Binder substitutions against a BrnT family toxin

The target is a BrnT family toxin from the Microgenomates group.

Target sequence: MEEIILPDILAFVWDEGNSTKSWVKHKVSTKEQEQAFFDKHKRAFKDSDHSQKEERFLLFGKTKKGRRLIIAFTIRNEKIRCISARPMNRKEVPIYEKAA

Starting binder sequence: QEYYARRVDYKIARKVLKYLLKNGISKRKARYFGNETLRALIYDSDDDDEDDTVDLEELMKSEAFKKLRKFFEENGLDYEELIRKVERIINQ

The predicted pose of the binder on its target:
């Protein structure tokens, strides 16, 4: 909903809770998730619909090979922690590719 | 297993950041160059090598490191010293 500008990224956080989840569910690797954050056309939004205390964000970005991803993530200690990643669906692609 | 291989990338990006901070460069500029370094390692590199080994010569030819070298020259910083520190990280 609310678009944000990402801070400069120096590292990602990977642990047992997030390292294999998107691969198991959607065949999205950690490398692909990191690449999407460096897409020059990426778009990031605050996920304000959550009632939880932890701020969550959504990234719309492409991998180096052109795979269109939507990634839920948090920012902790200036590092990115991906929560989930999957391919964009048909309704989401225009958000990334907006004509304006 | 795969996700641990890229820890070298994060160490290199942070080494660039910390080197610049120690030499009196602003946090904003130091973070900019750290981020550009990580982009070069993760996105801009020719990643045909499946073992995720960092190629120092390729990194030094990247747009990120060309800009970094120019910045070092403009500010009187020791680029060769930084490269030696990066090489040690790669070879660990």
């Amino acid at each position: 909903m609310e678009e944000i500008i990402l801070p400069d990224i120096l590292a990602f956080v990977w642990d047992e809770g997030n390292s294999t989840k998107s691969w198991v569910k959607h065949k999205v690797s950690t490398k692909e998730q990191e690449q999407a954050f460096f897409d020059k056309h990426k778009r990031a939004f605050k996920d304000s619909d959550h009632s939880q205390k932890e701020e969550r964000f959504l990234l719309f970005g492409k991998t180096k090979k052109g795979r269109r991803l939507i990634i839920a993530f948090t920012i902790r200690n200036e590092k990115i922690r991906c929560i989930s990643a999957r391919p964009m669906n048909r309704k989401e692609v225009p958000i990334y590719e907006k004509a304006a | 297993q795969e996700y641990y291989a890229r820890r070298v990338d994060y160490k290199i990006a942070r080494k660039v950041l910390k080197y610049l901070l120690k030499n009196g460069i602003s946090k904003r500029k130091a973070r900019y160059f750290g981020n550009e370094t990580l982009r070069a390692l993760i996105y801009d590199s020719d990643d045909d090598d499946e073992d995720d080994t960092v190629d120092l010569e390729e990194l030094m030819k990247s747009e990120a490191f060309k800009k970094l070298r120019k910045f070092f020259e403009e500010n009187g910083l020791d680029y060769e010293e930084l490269i030696r520190k990066v090489e040690r990280i790669i070879n660990q």

Every structure and outcome here is computed, and none has been confirmed by experiment.

1. With K27M and R39K, the binder's predicted hold on the target loosens sharply. Binder K27 forms a salt bridge with target E78, whereas uncharged M27 finds no lasting partner. Binder K39 still lies against target F38 but lacks the arginine's hydrogen bond to that residue's backbone, and binder Y10 loses its hydrogen bond to target W14. These losses come together, so none can be singled out. The starting sequence remains the working design.

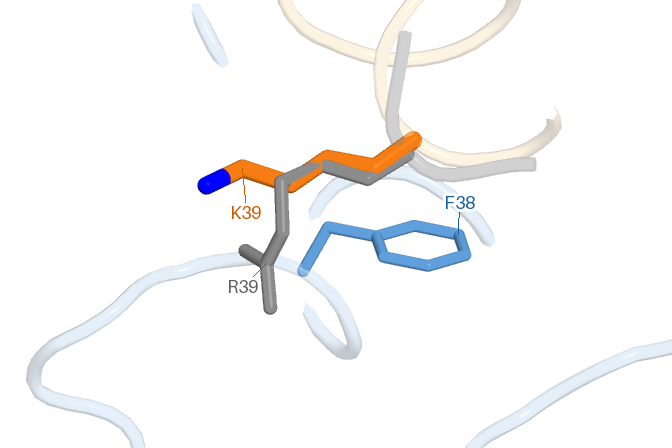
Binder R39K beside target F38, with the old side chain gray, the new one orange and the target residue blue. The close-ups each come from a single predicted structure, whose polar contacts are dashed; a bond that most other predictions lack is treated as absent in the text.

2. Carrying A13Y and R39V, the binder is predicted to bind far worse than the working design. Beforehand, binder A13 grazes target L10, and R39 both rests on and hydrogen bonds to target F38. The candidate cannot be placed reliably on the target. Tyrosine may be too bulky, or valine may weaken the second helix, but both are inferences. Neither is kept.

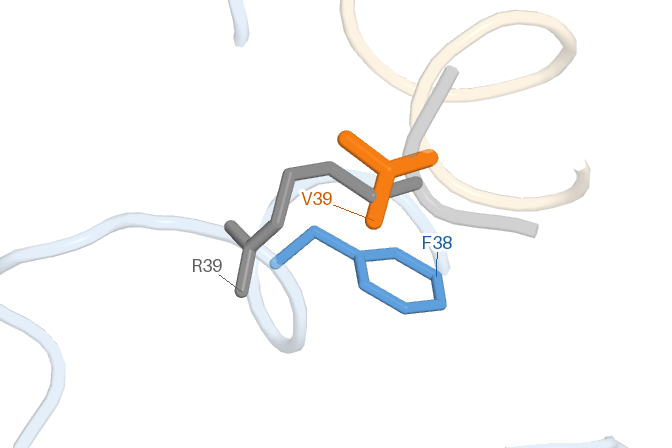
Binder R39V shown with target F38.

3. R14E with E73K is computed to be favorable for binding. These binder positions, in the first and fourth helices, make no lasting contact with the target before or after. The only gain is that binder R31 now lies against target E78, and the contacts do not explain how either charge reversal helps. The candidate becomes the working design.

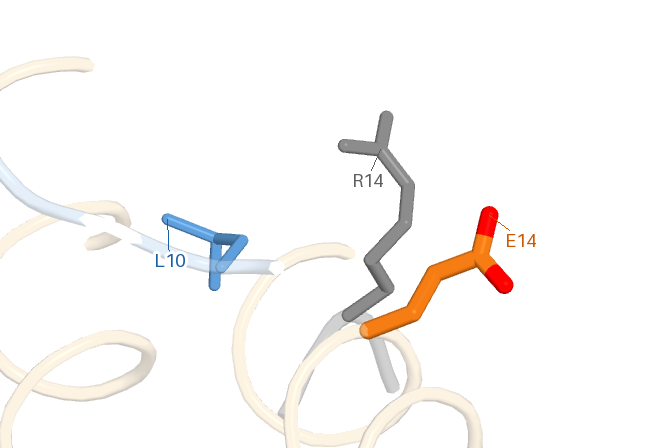
Binder R14E shown with target L10.

4. With L38I and Y43I, the modelled hold becomes much looser. In the working design's second helix, L38 nestles against target I9, L10 and F38, while Y43 spans target Q35, F38, D39 and K64. No dependable arrangement emerges for the candidate. Isoleucine branches closer to the backbone than leucine and lacks tyrosine's broad ring, so either substitution could spoil the fit around target F38. Both are dropped.

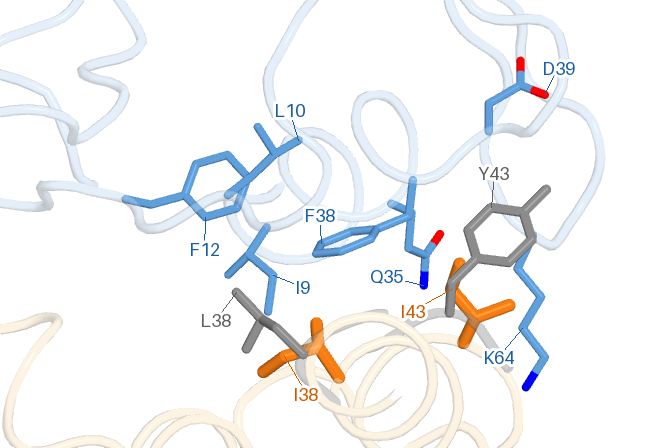
Binder Y43I and L38I with target I9, L10, F12, Q35, F38, D39 and K64.

5. Carrying R7Q, N35S and D47S, the binder is expected to bind better than the working design. Binder S35 preserves the asparagine's contact with target D8 and its hydrogen bond to the backbone of target I9, and adds packing against I9. A smaller polar side chain may fit this loop more closely, though its share is not isolated. Binder position 7 has no lasting contact either way, and position 47 trades a faint touch on target K64 for one on K31. All three enter the working design.

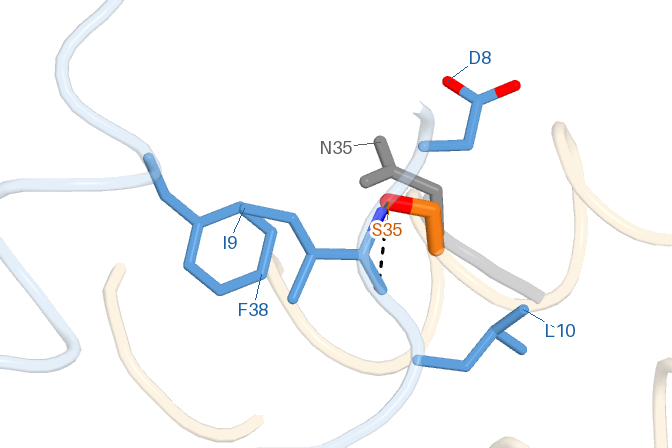
Binder N35S with target D8, I9, L10 and F38.

6. Together, Y10M, S35Y and I42V are predicted to be strongly unfavorable. Binder M10 still covers target A11 and F12 but loses the tyrosine's hydrogen bonds to target W14 and E34. Binder Y35 reaches target F38 and gives up the bond to the I9 backbone, while V42 keeps the isoleucine's partners. Binder L17, K27 and R31 also lose contacts. The missing hydrogen bonds at 10 and 35 are plausible causes, and the working design stands.

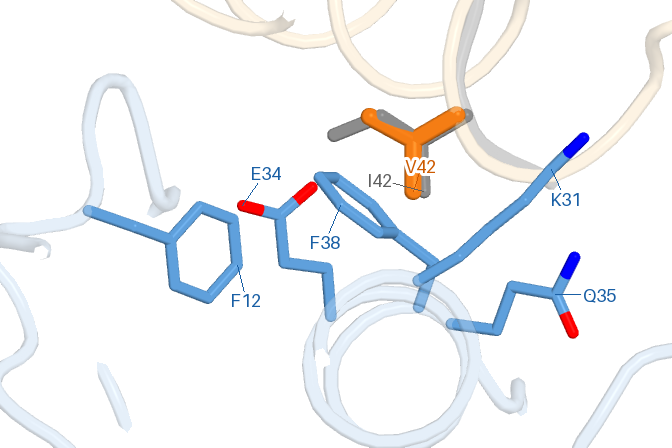
Binder I42V with target F12, K31, E34, Q35 and F38.

7. With R39Q and D44S, the predicted hold is essentially unchanged. Binder Q39 stays against target F38 without bonding to its backbone, and S44 loses a marginal contact with target K64. The salt bridge from binder K27 to target E78 also goes, while binder Y43 gains hydrogen bonds to target Q35 and K64. The lost interactions seem dispensable or compensated, so their absence alone probably does not explain candidate 1. Neither substitution is adopted.

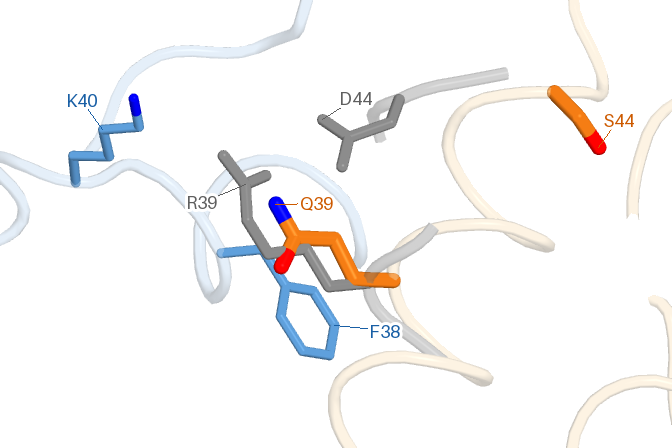
Binder R39Q and D44S with target F38 and K40.

8. Carrying Y3Q and I42V, the binder is predicted to bind much like the working design. Binder Y3, in the opening loop, touches target T20 and W23 and hydrogen bonds to W23, and Q3 retains none of this. Binder V42 keeps target E34 and Q35 but no longer reaches F38. The ring at 3 appears optional, and a slightly smaller hydrophobic residue at 42 appears tolerable. The working design stays as it is.

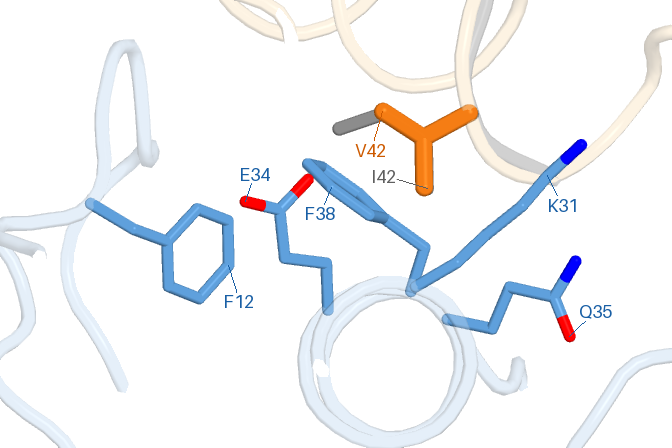
Binder I42V among target F12, K31, E34, Q35 and F38.

9. The combination of Y4R, Y10D and R31V is computed to be highly unfavorable. Binder D10 touches only target A11, losing F12 and the hydrogen bonds to W14 and E34. Binder V31 rests on target D8 and L10 without the salt bridge to E78, and R4 loses the tyrosine's contact with target S19. A short acid near target E34 could bring repulsion as well as poor packing, although the other substitutions may contribute. The candidate is discarded.

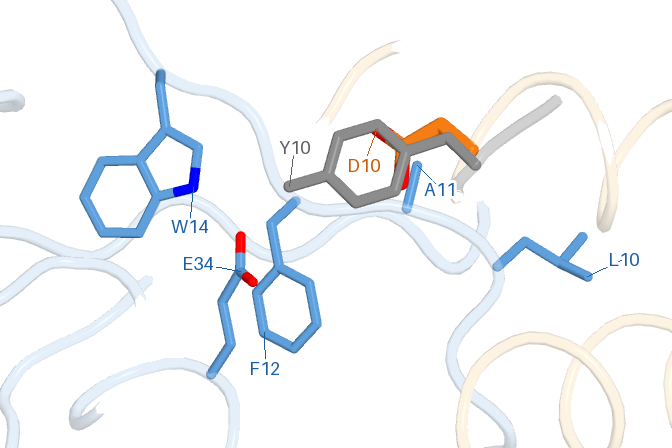
Binder Y10D with target L10, A11, F12, W14 and E34.

10. With K27E and I42D, the expected hold weakens greatly. In the working design, K27 pairs with target E78 and I42 sits against target E34, Q35 and F38. The candidate has no trustworthy placement, so its contacts are unknown. Each substitution would put an acid near a target glutamate, and D42 would also put charge where a hydrophobic side chain packs. Neither goes forward.

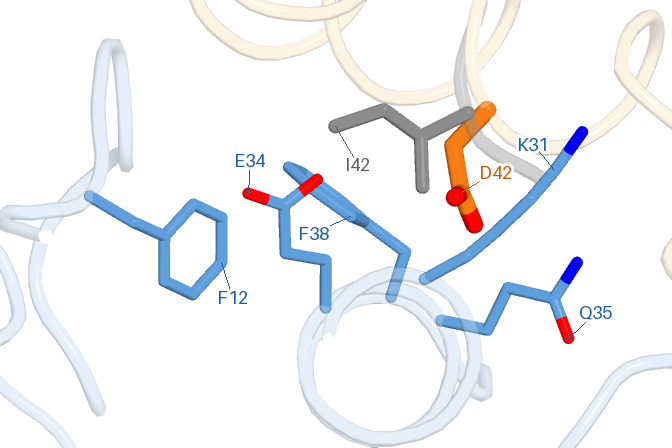
Binder I42D, laid onto the earlier design's pose, with target F12, K31, E34, Q35 and F38.

11. Carrying A5L and R39N, the binder is modelled as binding far worse than the working design. Binder L5 presses against target W14, T30 and E34, which alanine only brushes, and N39 keeps target F38 without the backbone hydrogen bond. Binder Y10 stops packing against target E34, and binder S35 against target I9. Leucine may crowd the site, or asparagine may suit the helix less well than glutamine does. Both are set aside.

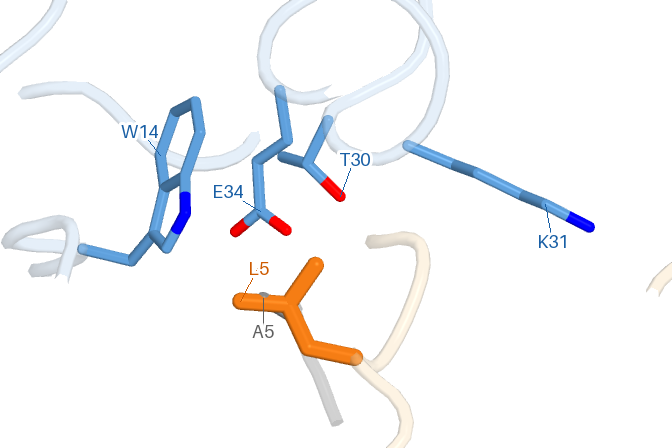
Binder A5L with target W14, T30, K31 and E34.

12. Q1E with S35V is predicted to be unfavorable. Binder position 1 has no lasting target contact in either form. Binder V35 touches target D8 and L10 but has no hydroxyl to bond with the I9 backbone, which is the likelier source of the loss. Binder R6 gains contacts with target T30 and E34, while binder Y4, L17 and K27 lose contacts. The working design is retained.

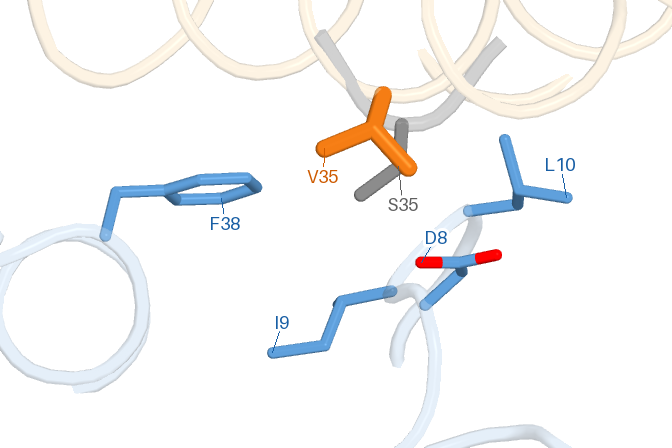
Binder S35V with target D8, I9, L10 and F38.

13. With S35V and I42N, the computed hold loosens severely, and the complex has no reliable arrangement. Valine again removes the binder hydroxyl that bonds to target I9, while N42 brings a polar amide to the position facing target E34, Q35 and F38. The drop is larger than in candidate 12, suggesting that position 42 needs hydrophobic character. The candidate is dropped.

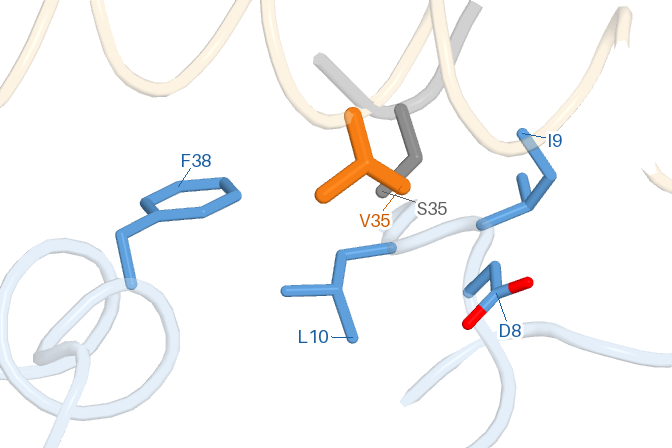
Binder S35V shown alongside target D8, I9, L10 and F38.

14. Carrying R31L and D46E, the binder is expected to bind about as well as the working design. Binder L31 maintains packing against target L10 and E78, without the arginine's salt bridge to E78 or hydrogen bond to the D8 backbone. Binder E46 only skims target K64, where D46 forms a salt bridge. Neither charge pair seems essential, though new contacts from binder Y3 and R6 may compensate. The working design does not change.

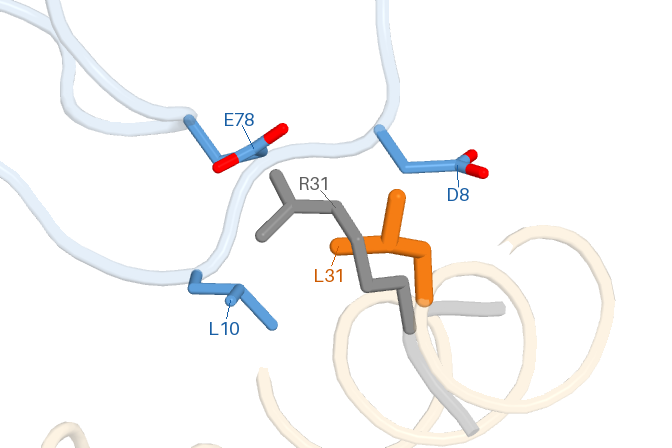
Binder R31L with target D8, L10 and E78.

15. Y3F with D46N has no appreciable predicted effect. Binder Y3 lies against target T20 and W23 and hydrogen bonds to W23, whereas F3, lacking the hydroxyl, settles against target W14 and S19. Neutral binder N46 gives up the salt bridge to target K64. Both loop positions again look permissive, and neither substitution is taken up.

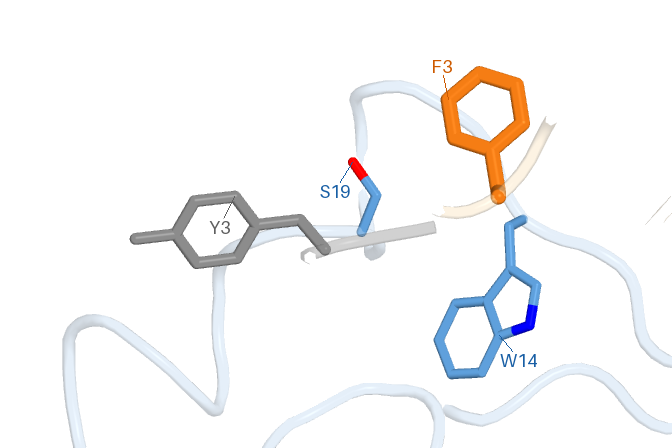
Binder Y3F with target W14 and S19, the old binder laid onto the new pose.

16. With K27R and D44Q, the modelled hold stays about the same. Binder R27 conserves the positive charge and the salt bridge to target E78, and Q44, like the aspartate, hardly meets target K64. A backbone hydrogen bond to target K64 passes from binder S45 to Y43. Such similar contacts fit the similar outcome, and the working design stands.

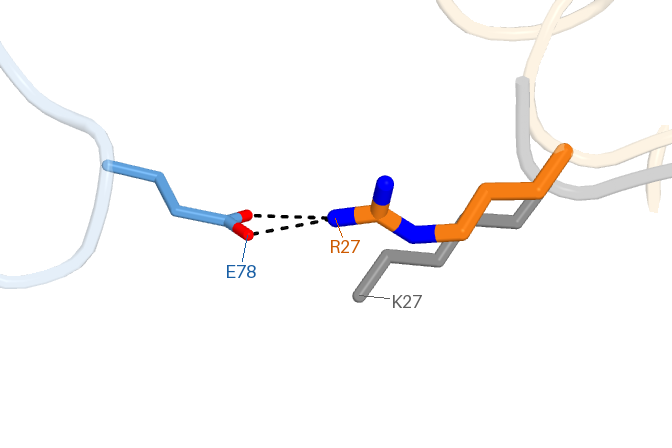
Binder K27R with target E78.

17. G34V, S35M and Y43T together are computed to be very unfavorable. Binder V34 presses on target L10, which glycine only grazes, and M35 loses the hydrogen bond to the target I9 backbone. Binder T43 keeps target Q35 and F38 but no longer reaches D39 or K64. The binder shifts, and its L17, K27 and R31 lose contacts. Added bulk at 34 and 35 may displace the helix, but the lost ring could matter too. None is kept.

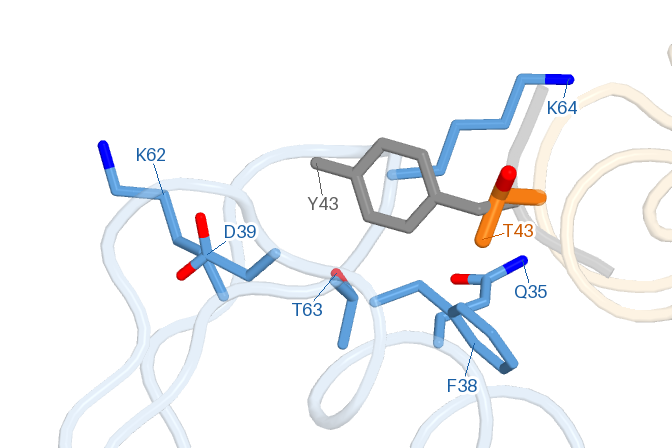
Binder Y43T with target Q35, F38, D39, K62, T63 and K64.

18. Carrying E2Y and S45I, the binder is predicted to bind better than the working design. Binder E2 scarcely reaches target S29 and T30, whereas Y2 lies against target W23 and forms a backbone-to-backbone hydrogen bond with T30. Binder I45 loses the backbone bond to target K64, but binder Y43 gains one. Binder A5 and I42 also gain packing against target W14 and F12, respectively. The new aromatic contact may anchor the opening loop, although neither substitution is tested alone. Both are kept.

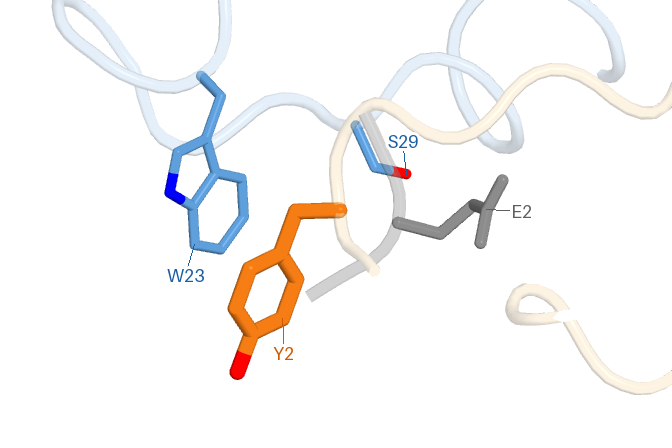
Binder E2Y with target W23 and S29.

Candidate 18 is the best design overall and is predicted to bind far better than the start, with a confidently modelled interface. It carries E2Y, R7Q, R14E, N35S, S45I, D47S and E73K.

Final binder sequence: QYYYARQVDYKIAEKVLKYLLKNGISKRKARYFGSETLRALIYDIDSDDEDDTVDLEELMKSEAFKKLRKFFKENGLDYEELIRKVERIINQ

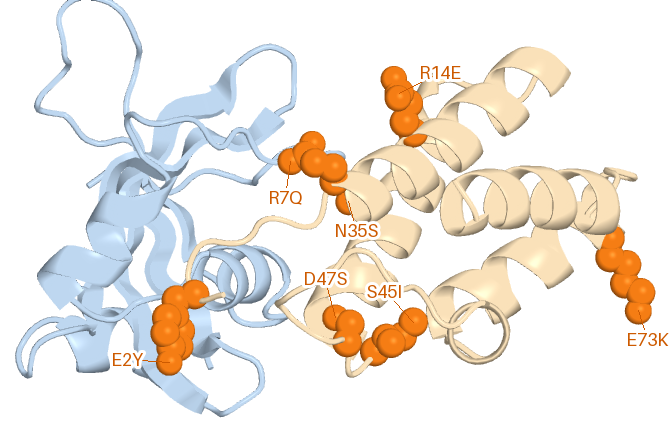
The whole final complex, with the target pale blue, the binder pale orange and the side chains that differ from the start as orange spheres.

The predictions favor a binder whose second helix lays hydrophobic side chains around target F38: leucine at 38, isoleucine or possibly valine at 42, and tyrosine at 43. They also favor a small hydrogen-bonding residue at binder 35, such as serine, to meet the backbone of target I9. In the first helix, tyrosine at 10 covers target A11 and F12 while bonding to W14 and E34, and binder L17 rests on target L10. An aromatic residue at binder 2 may add a useful contact with target W23. Because the substitutions come in groups, each preference is an inference.

Binder positions 3, 44 and 46 appear flexible, 31 accepts leucine, and 39 accepts glutamine, although candidates with lysine, valine or asparagine there fare poorly. Individual salt bridges to target E78 and K64 seem to matter less than the central packing and hydrogen bonds. The predictions disfavor candidates that remove the tyrosine at binder 10 or 43, put a polar or acidic residue at 42, place a bulky or nonpolar residue at 35, or enlarge the small residues at 5, 13 and 34.